Nanobody variants against a probable uroporphyrin-III C-methyltransferase

Target sequence: MTARIKRVYEEAEASDGYRVLVDRLWPRGVSKERAEIDEWLKDVAPSPDLRTWFGHRPERFEEFAERYAAELDGSPALEHLRELVGEHDTVTLVIAAKDPEHNHGLVLLDQL

Starting nanobody sequence: QWQLVESGGGLVQAGGSLRLSCTASGFPVSAHLMGWYRQTAGNEREWVAFITIYGRTRYADSVKGRFTISRDNAKNTVYLQMNSLKPEDTAVYYCAAADKGVFSFYAEDYPYWGQGTPVTVSS

Computed backbone of the complex, before any changes:
Amino acid sequence: MTARIKRVYEEAEASDGYRVLVDRLWPRGVSKERAEIDEWLKDVAPSPDLRTWFGHRPERFEEFAERYAAELDGSPALEHLRELVGEHDTVTLVIAAKDPEHNHGLVLLDQL
Amino acid sequence: QWQLVESGGGLVQAGGSLRLSCTASGFPVSAHLMGWYRQTAGNEREWVAFITIYGRTRYADSVKGRFTISRDNAKNTVYLQMNSLKPEDTAVYYCAAADKGVFSFYAEDYPYWGQGTPVTVSS
């Protein structure tokens, strides 16, 4: 099995496999038809408080990753994501965030 | 330019131990899923273990409990401690790195490979 991260604004491709949106809110400026999302798993996303605290600030990312991993411990949404990854050859974690180095998708990949 | 260089392979008797090292240059091992694969003649490379960006480890069932993968970010080096070695562990061992943002057991998703270090376990 393979899991990877892709931005929702990039063109969907057949090689993406099963496309799972892992943001809590639907991304601005993209329709469901264009996004080609197979499943919206909003409950796996960081809590609203944690997301707001992080505020896309790279200097906070290490602490963000620890706190988000703690939120994911025992999460039914994470267990469901793990099941999806086991059921498909490829699962693409779709995110809206712009920074490829400091986003919650990297933490999710690590937790699989 | 990137490079992965394995070392530490050799000949050891069954029940013995070896520690393999993989030193990276051109990229930090801390930013990639880092893995060990092994290959016997006439066979495809077999996944052995990997360590994730945040230090989670996974092992093939055939080596679980006997092998330990670890990482030293300061030395940009990944290790494979191999204990209780069996003749079946005889192979060429390869260090590999996946692209950033990729989680995979498939060798095809690892664009970065070392040249390999041979391990022979005699009975």

The site on this probable uroporphyrin-III C-methyltransferase combined the N-terminal strand, the C-terminal helix and nearby loops. The nanobody's CDR3 paired backbone to backbone with target Met1, Ala3 and Ile5, while CDR2 gathered around target Asp110 on the helix. Numbering is sequential along each chain, with no antibody scheme applied.

All structures and mutation effects were predicted by computation, and none was measured. Each trial mutated the best nanobody so far, called the parent sequence.

Trial 1 combined p.Thr52Asn in CDR2 with p.Lys100Arg in CDR3. Thr52 had hydrogen-bonded to target Asp110, and Lys100 had formed a salt bridge with target Glu101. The predicted interaction lost much of its strength against the parent sequence. The variant could not be placed reliably, so although either polar contact may have been disrupted, the cause remained open.

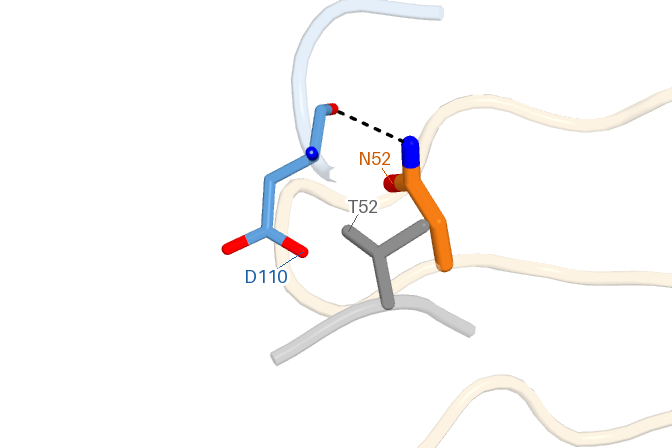
The p.Thr52Asn mutation beside target Asp110, with the old side chain gray, the new one orange and the target blue. Dashes in these pictures mark polar contacts in a single prediction; the text follows the consensus of the predictions, so the two can differ.

Trial 2 made p.Tyr106Lys in CDR3, where the tyrosine had rested against target Met1 and hydrogen-bonded to its backbone. The mutation was expected to improve binding greatly and was carried forward. Lys106 still touched Met1 and added a salt bridge to target Asp89, suggesting that a flexible, positive side chain suited this acidic loop residue.

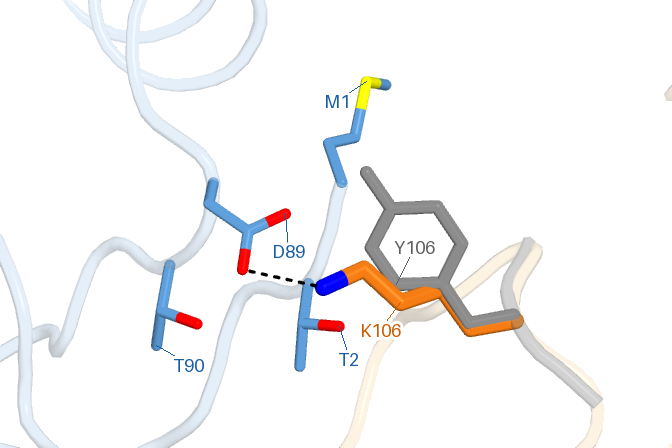
The p.Tyr106Lys mutation with target Met1, Thr2, Asp89 and Thr90.

Trial 3 made p.Phe103Leu in CDR3. The phenylalanine had lain against target Leu109 and Leu112, its backbone bonded to target Ala3. In the model, this binder engaged the target about as tightly as the parent sequence, which was retained. Leu103 preserved those contacts and also reached target Met1, so an aromatic ring seemed unnecessary on this hydrophobic patch.

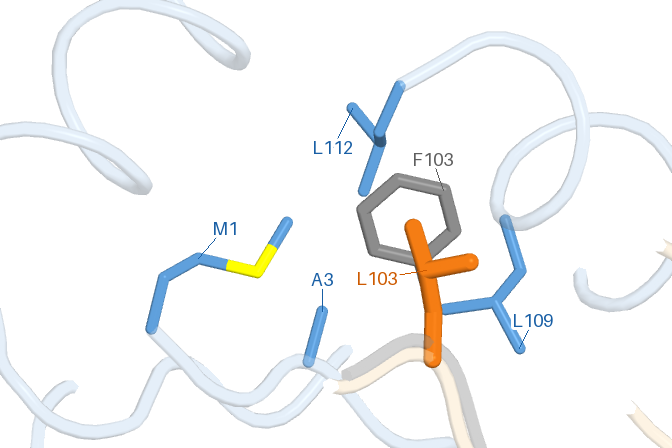
The p.Phe103Leu mutation with target Met1, Ala3, Leu109 and Leu112.

Trial 4 paired p.Gly101Leu with p.Asp109Asn in CDR3. Gly101 had shared a backbone hydrogen bond with target Ile5, and Asp109 had touched and hydrogen-bonded to target Thr2. The computed interaction lost strength, and the pair was dropped. Both hydrogen bonds survived, and Leu101 added packing against target Ile5 and Leu106, while Asn109 no longer packed against Thr2. These contacts did not clearly explain the loss or assign it to either mutation.

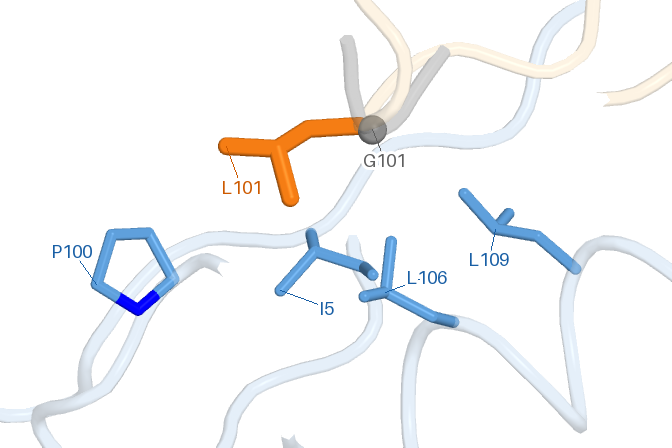
The p.Gly101Leu mutation with target Ile5, Pro100, Leu106 and Leu109.

Trial 5 joined p.Gly55Ala in CDR2 to p.Lys106Thr. Gly55 had only grazed target Asp110, whereas Lys106 had contacted target Met1 and Asp89. Together the mutations were expected to weaken binding, and neither was kept. Ala55 had no stable contact, and Thr106 merely brushed target Met1 and Thr2. The missing salt bridge was a plausible cause, though the alanine could have contributed.

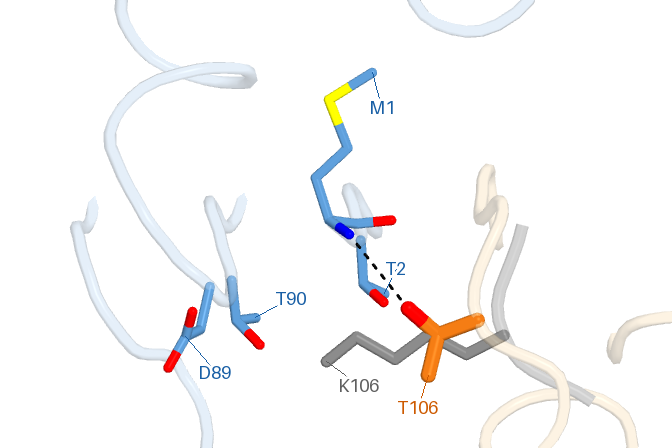
The p.Lys106Thr mutation with target Met1, Thr2, Asp89 and Thr90.

Trial 6 made p.Ser104Lys in CDR3. The serine had sat against target Thr2, hydrogen-bonding to it and to the backbone of target Met1. The binder was predicted to engage far less tightly than the parent sequence. No dependable bound structure emerged, but a long, charged side chain probably could not replace a small hydroxyl so close to the strand.

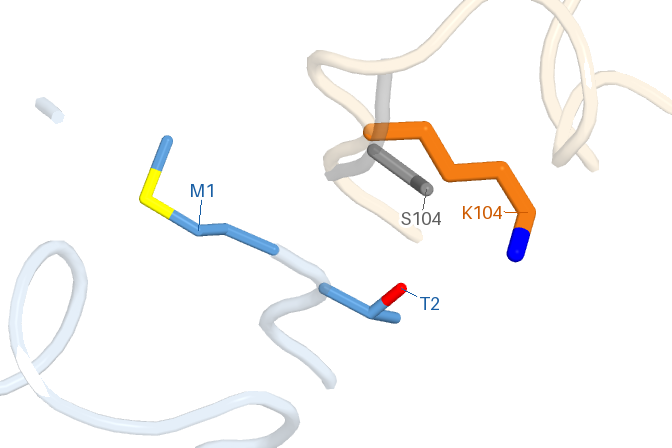
The p.Ser104Lys mutation with target Met1 and Thr2.

Trial 7 made p.Gly101Ser, at the residue whose backbone paired with target Ile5. The modelled interaction kept about the strength of the parent sequence, which stayed in place. Ser101 retained the bond and added packing against Ile5, but several CDR2 contacts with target Asp110 disappeared, perhaps offsetting the gain.

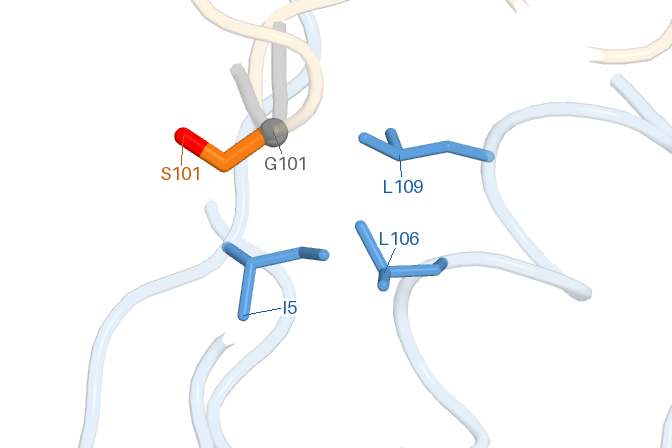
The p.Gly101Ser mutation with target Ile5, Leu106 and Leu109.

Trial 8 made p.Gly101Met at the same glycine opposite target Ile5. This was expected to leave binding essentially as it was, and it was not adopted. Met101 kept the backbone bond and touched target Ile5 and Pro100, while some CDR2 contacts again fell away. The position apparently had room for a longer side chain but drew no net benefit from it.

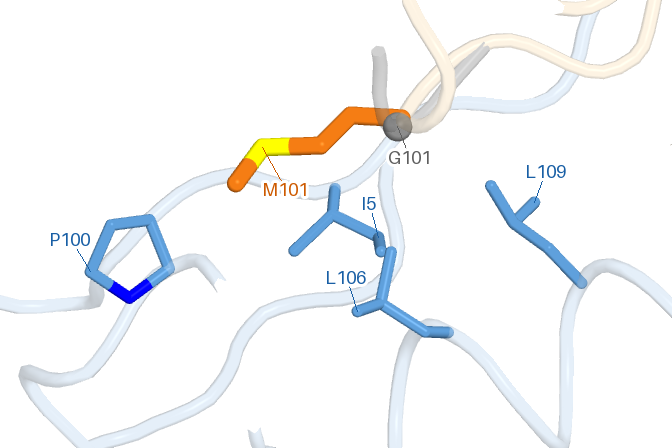
The p.Gly101Met mutation with target Ile5, Pro100, Leu106 and Leu109.

Trial 9 combined p.Gly101Ser with p.Phe105Thr in CDR3. In the parent sequence, Gly101 had bonded to target Ile5, and Phe105 had simply leaned on target Met1. The binder was predicted to engage more tightly, and both mutations were carried forward. Ser101 again packed against Ile5, while Thr105 hydrogen-bonded to the Met1 backbone through both its own backbone and its side chain. Since the serine alone had been neutral, the gain pointed to the change at 105, possibly in concert with it. Removing the ring may have eased pairing with the target's N-terminus.

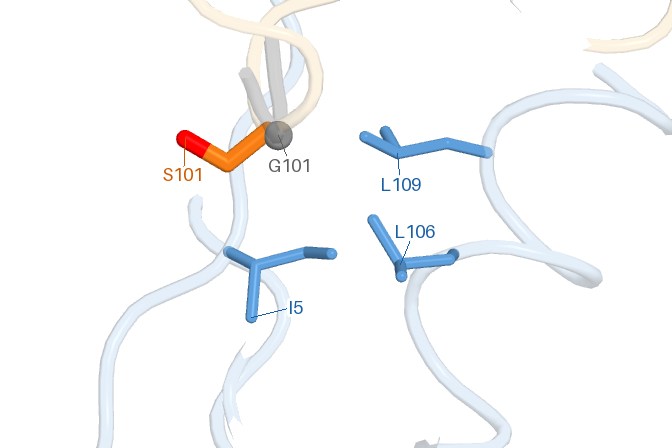
The p.Gly101Ser mutation with target Ile5, Leu106 and Leu109.

Trial 10 made p.Val102Trp in CDR3, where the valine had made only glancing contact with target Ala3, Arg4 and Leu109. The predicted interaction lost strength against the parent sequence. Trp102 lay against target Thr2 and Arg4, but binder Ser104 lost its hydrogen bond to target Met1. The bulky ring may have disturbed the loop's fit along the strand.

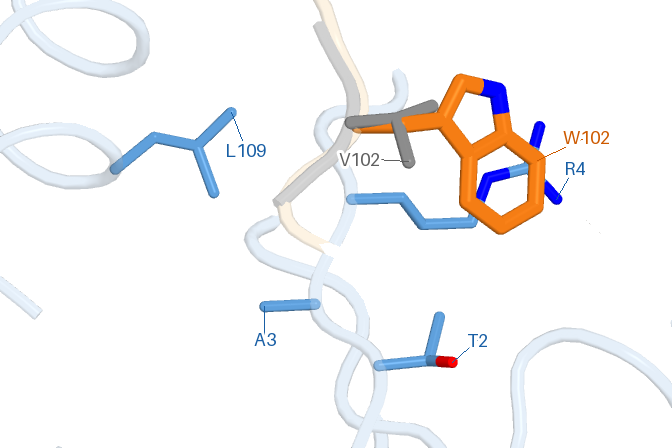
The p.Val102Trp mutation with target Thr2, Ala3, Arg4 and Leu109.

Trial 11 restored a starting residue with p.Lys106Tyr. The lysine had touched target Met1 and Thr2, hydrogen-bonded to Thr2 and the backbone of target Asp89, and formed the Asp89 salt bridge. The reversal was expected to weaken binding greatly, so lysine stayed. Tyr106 contacted Met1 and Asp89 and bonded to the Met1 backbone but offered no charge, supporting the inference that the ion pair mattered.

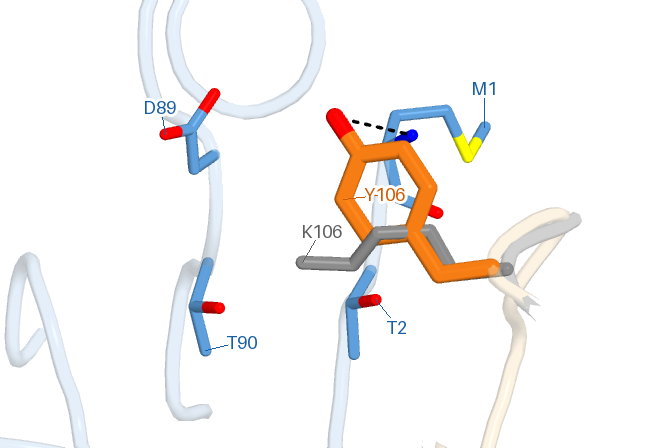
The p.Lys106Tyr mutation with target Met1, Thr2, Asp89 and Thr90.

Trial 12 paired p.Ser101Arg with p.Ser104Ile. Ser101 had adjoined target Ile5, and Ser104 had hydrogen-bonded to target Met1 and Thr2. The modelled binder engaged far less tightly than the parent sequence. Arg101 kept the backbone bond to Ile5 and touched target Leu106, while Ile104 made neither of the serine's hydrogen bonds. Their loss was a likely cause, although the arginine was never tested alone.

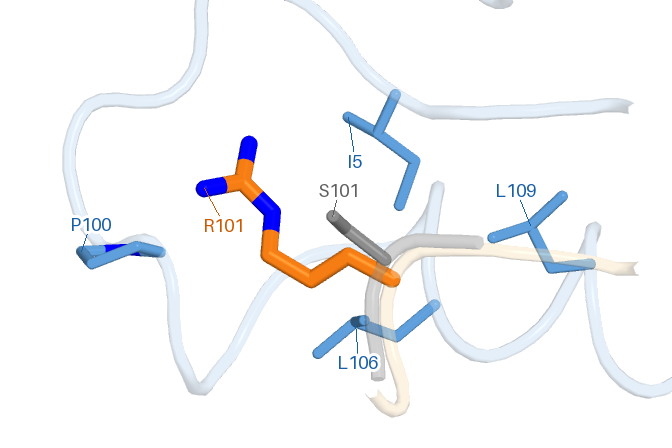
The p.Ser101Arg mutation with target Ile5, Pro100, Leu106 and Leu109.

Trial 13 made p.Arg56Trp in CDR2. The arginine had hydrogen-bonded to the backbone of target Asp110, despite lying near the similarly charged target Arg82. The computed interaction lost a great deal of strength against the parent sequence. The variant's placement was too uncertain to assign contacts. Arginine's reach to the end of the helix may have been worth more than any relief from charge repulsion, or tryptophan may not have fitted.

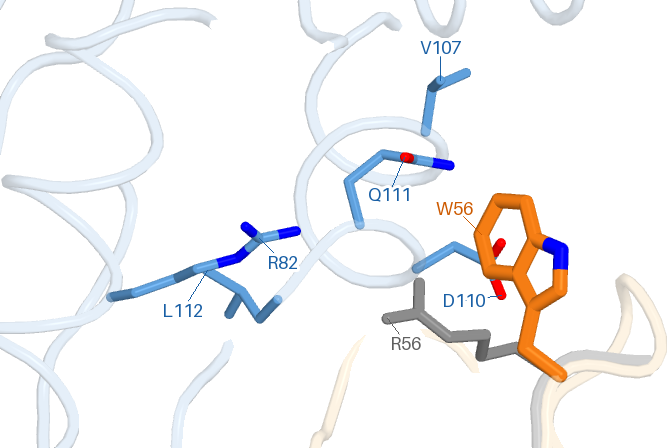
The p.Arg56Trp mutation, overlaid on the parent's pose, with target Arg82, Val107, Asp110, Gln111 and Leu112.

Trial 14 repeated p.Phe103Leu, now alongside binder Ser101 and Thr105. The phenylalanine had contacted target Met1, Ala3, Leu109 and Leu112. The mutation was expected to improve binding and entered the parent sequence. Leu103 kept the Ala3 backbone bond and the packing against Met1, Leu109 and Leu112, and binder Arg56 gained a hydrogen bond to the backbone of target Gln111. As this mutation had been neutral in trial 3, the smaller side chain's benefit seemed to depend on its neighbours in the loop.

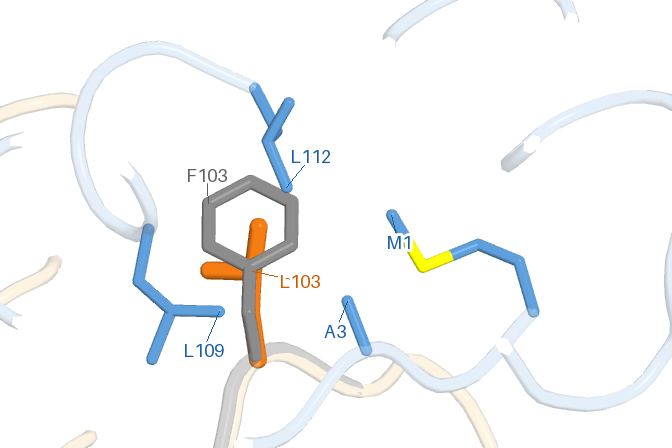
The p.Phe103Leu mutation with target Met1, Ala3, Leu109 and Leu112.

Trial 15 made p.Ser104Tyr, replacing the serine bonded to target Met1 and Thr2. The binder was predicted to engage far less tightly than the parent sequence. Tyr104 touched Thr2 without either hydrogen bond, and binder Lys106 lost its bond to the backbone of target Asp89. Like the lysine and isoleucine variants, this suggested a need for a small hydrogen-bonding residue.

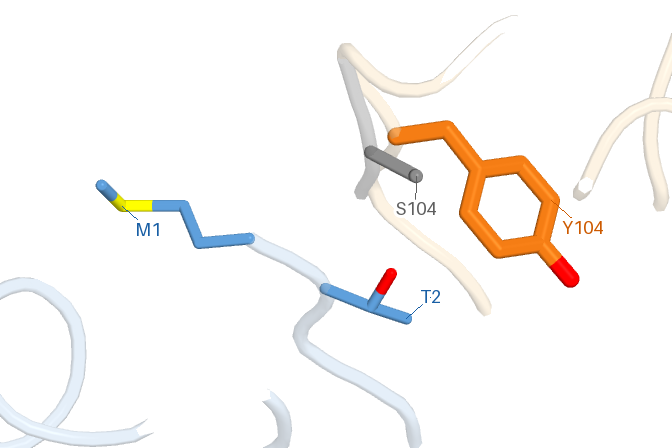
The p.Ser104Tyr mutation with target Met1 and Thr2.

Trial 16 made p.Thr105Met, where both backbone and side chain had hydrogen-bonded to target Met1. The predicted interaction kept roughly the strength of the parent sequence, and threonine was retained. Met105 preserved the backbone bond and traded the hydroxyl's bond for packing against Met1. The hydroxyl therefore seemed dispensable, and the earlier gain may have owed more to removing phenylalanine.

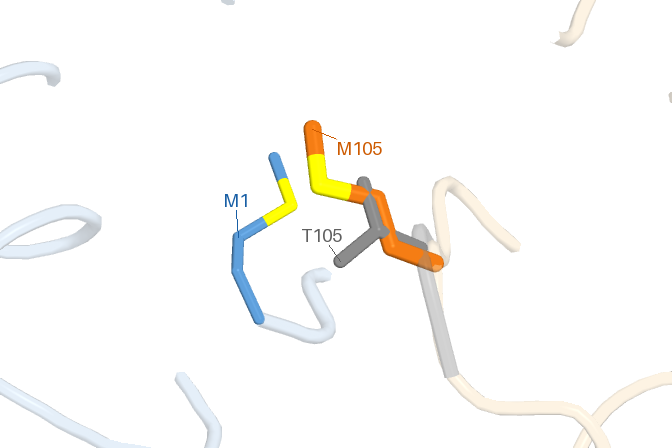
The p.Thr105Met mutation with target Met1.

The best design overall came from trial 14 and carried p.Gly101Ser, p.Phe103Leu, p.Phe105Thr and p.Tyr106Lys. It was predicted to bind far better than the start, with a confidently modelled interface.

Final nanobody sequence: QWQLVESGGGLVQAGGSLRLSCTASGFPVSAHLMGWYRQTAGNEREWVAFITIYGRTRYADSVKGRFTISRDNAKNTVYLQMNSLKPEDTAVYYCAAADKSVLSTKAEDYPYWGQGTPVTVSS

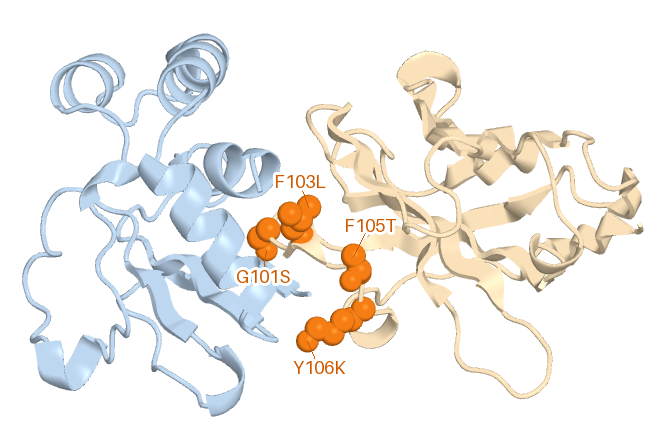
The whole final complex, with the target pale blue, the binder pale orange and side chains that differ from the start as orange spheres.

Against this target, the predictions favored a CDR3 that paired with the N-terminal strand through the backbones of binder positions 101, 103 and 105. The clearest side-chain preferences were a lysine at 106 to meet target Asp89 and a small, polar serine at 104 beside target Met1 and Thr2. Position 103 suited a hydrophobic residue against target Leu109 and Leu112, with leucine preferred in the final loop. Position 105 accepted threonine or methionine, and 101 tolerated glycine, serine or methionine.

The predictions also favored keeping binder Arg56 at the end of the target helix and, on evidence from a paired change only, binder Thr52 and Lys100 opposite target Asp110 and Glu101. They disfavored larger residues at binder position 104, loss of the positive charge at 106, and tryptophan at 56 or 102.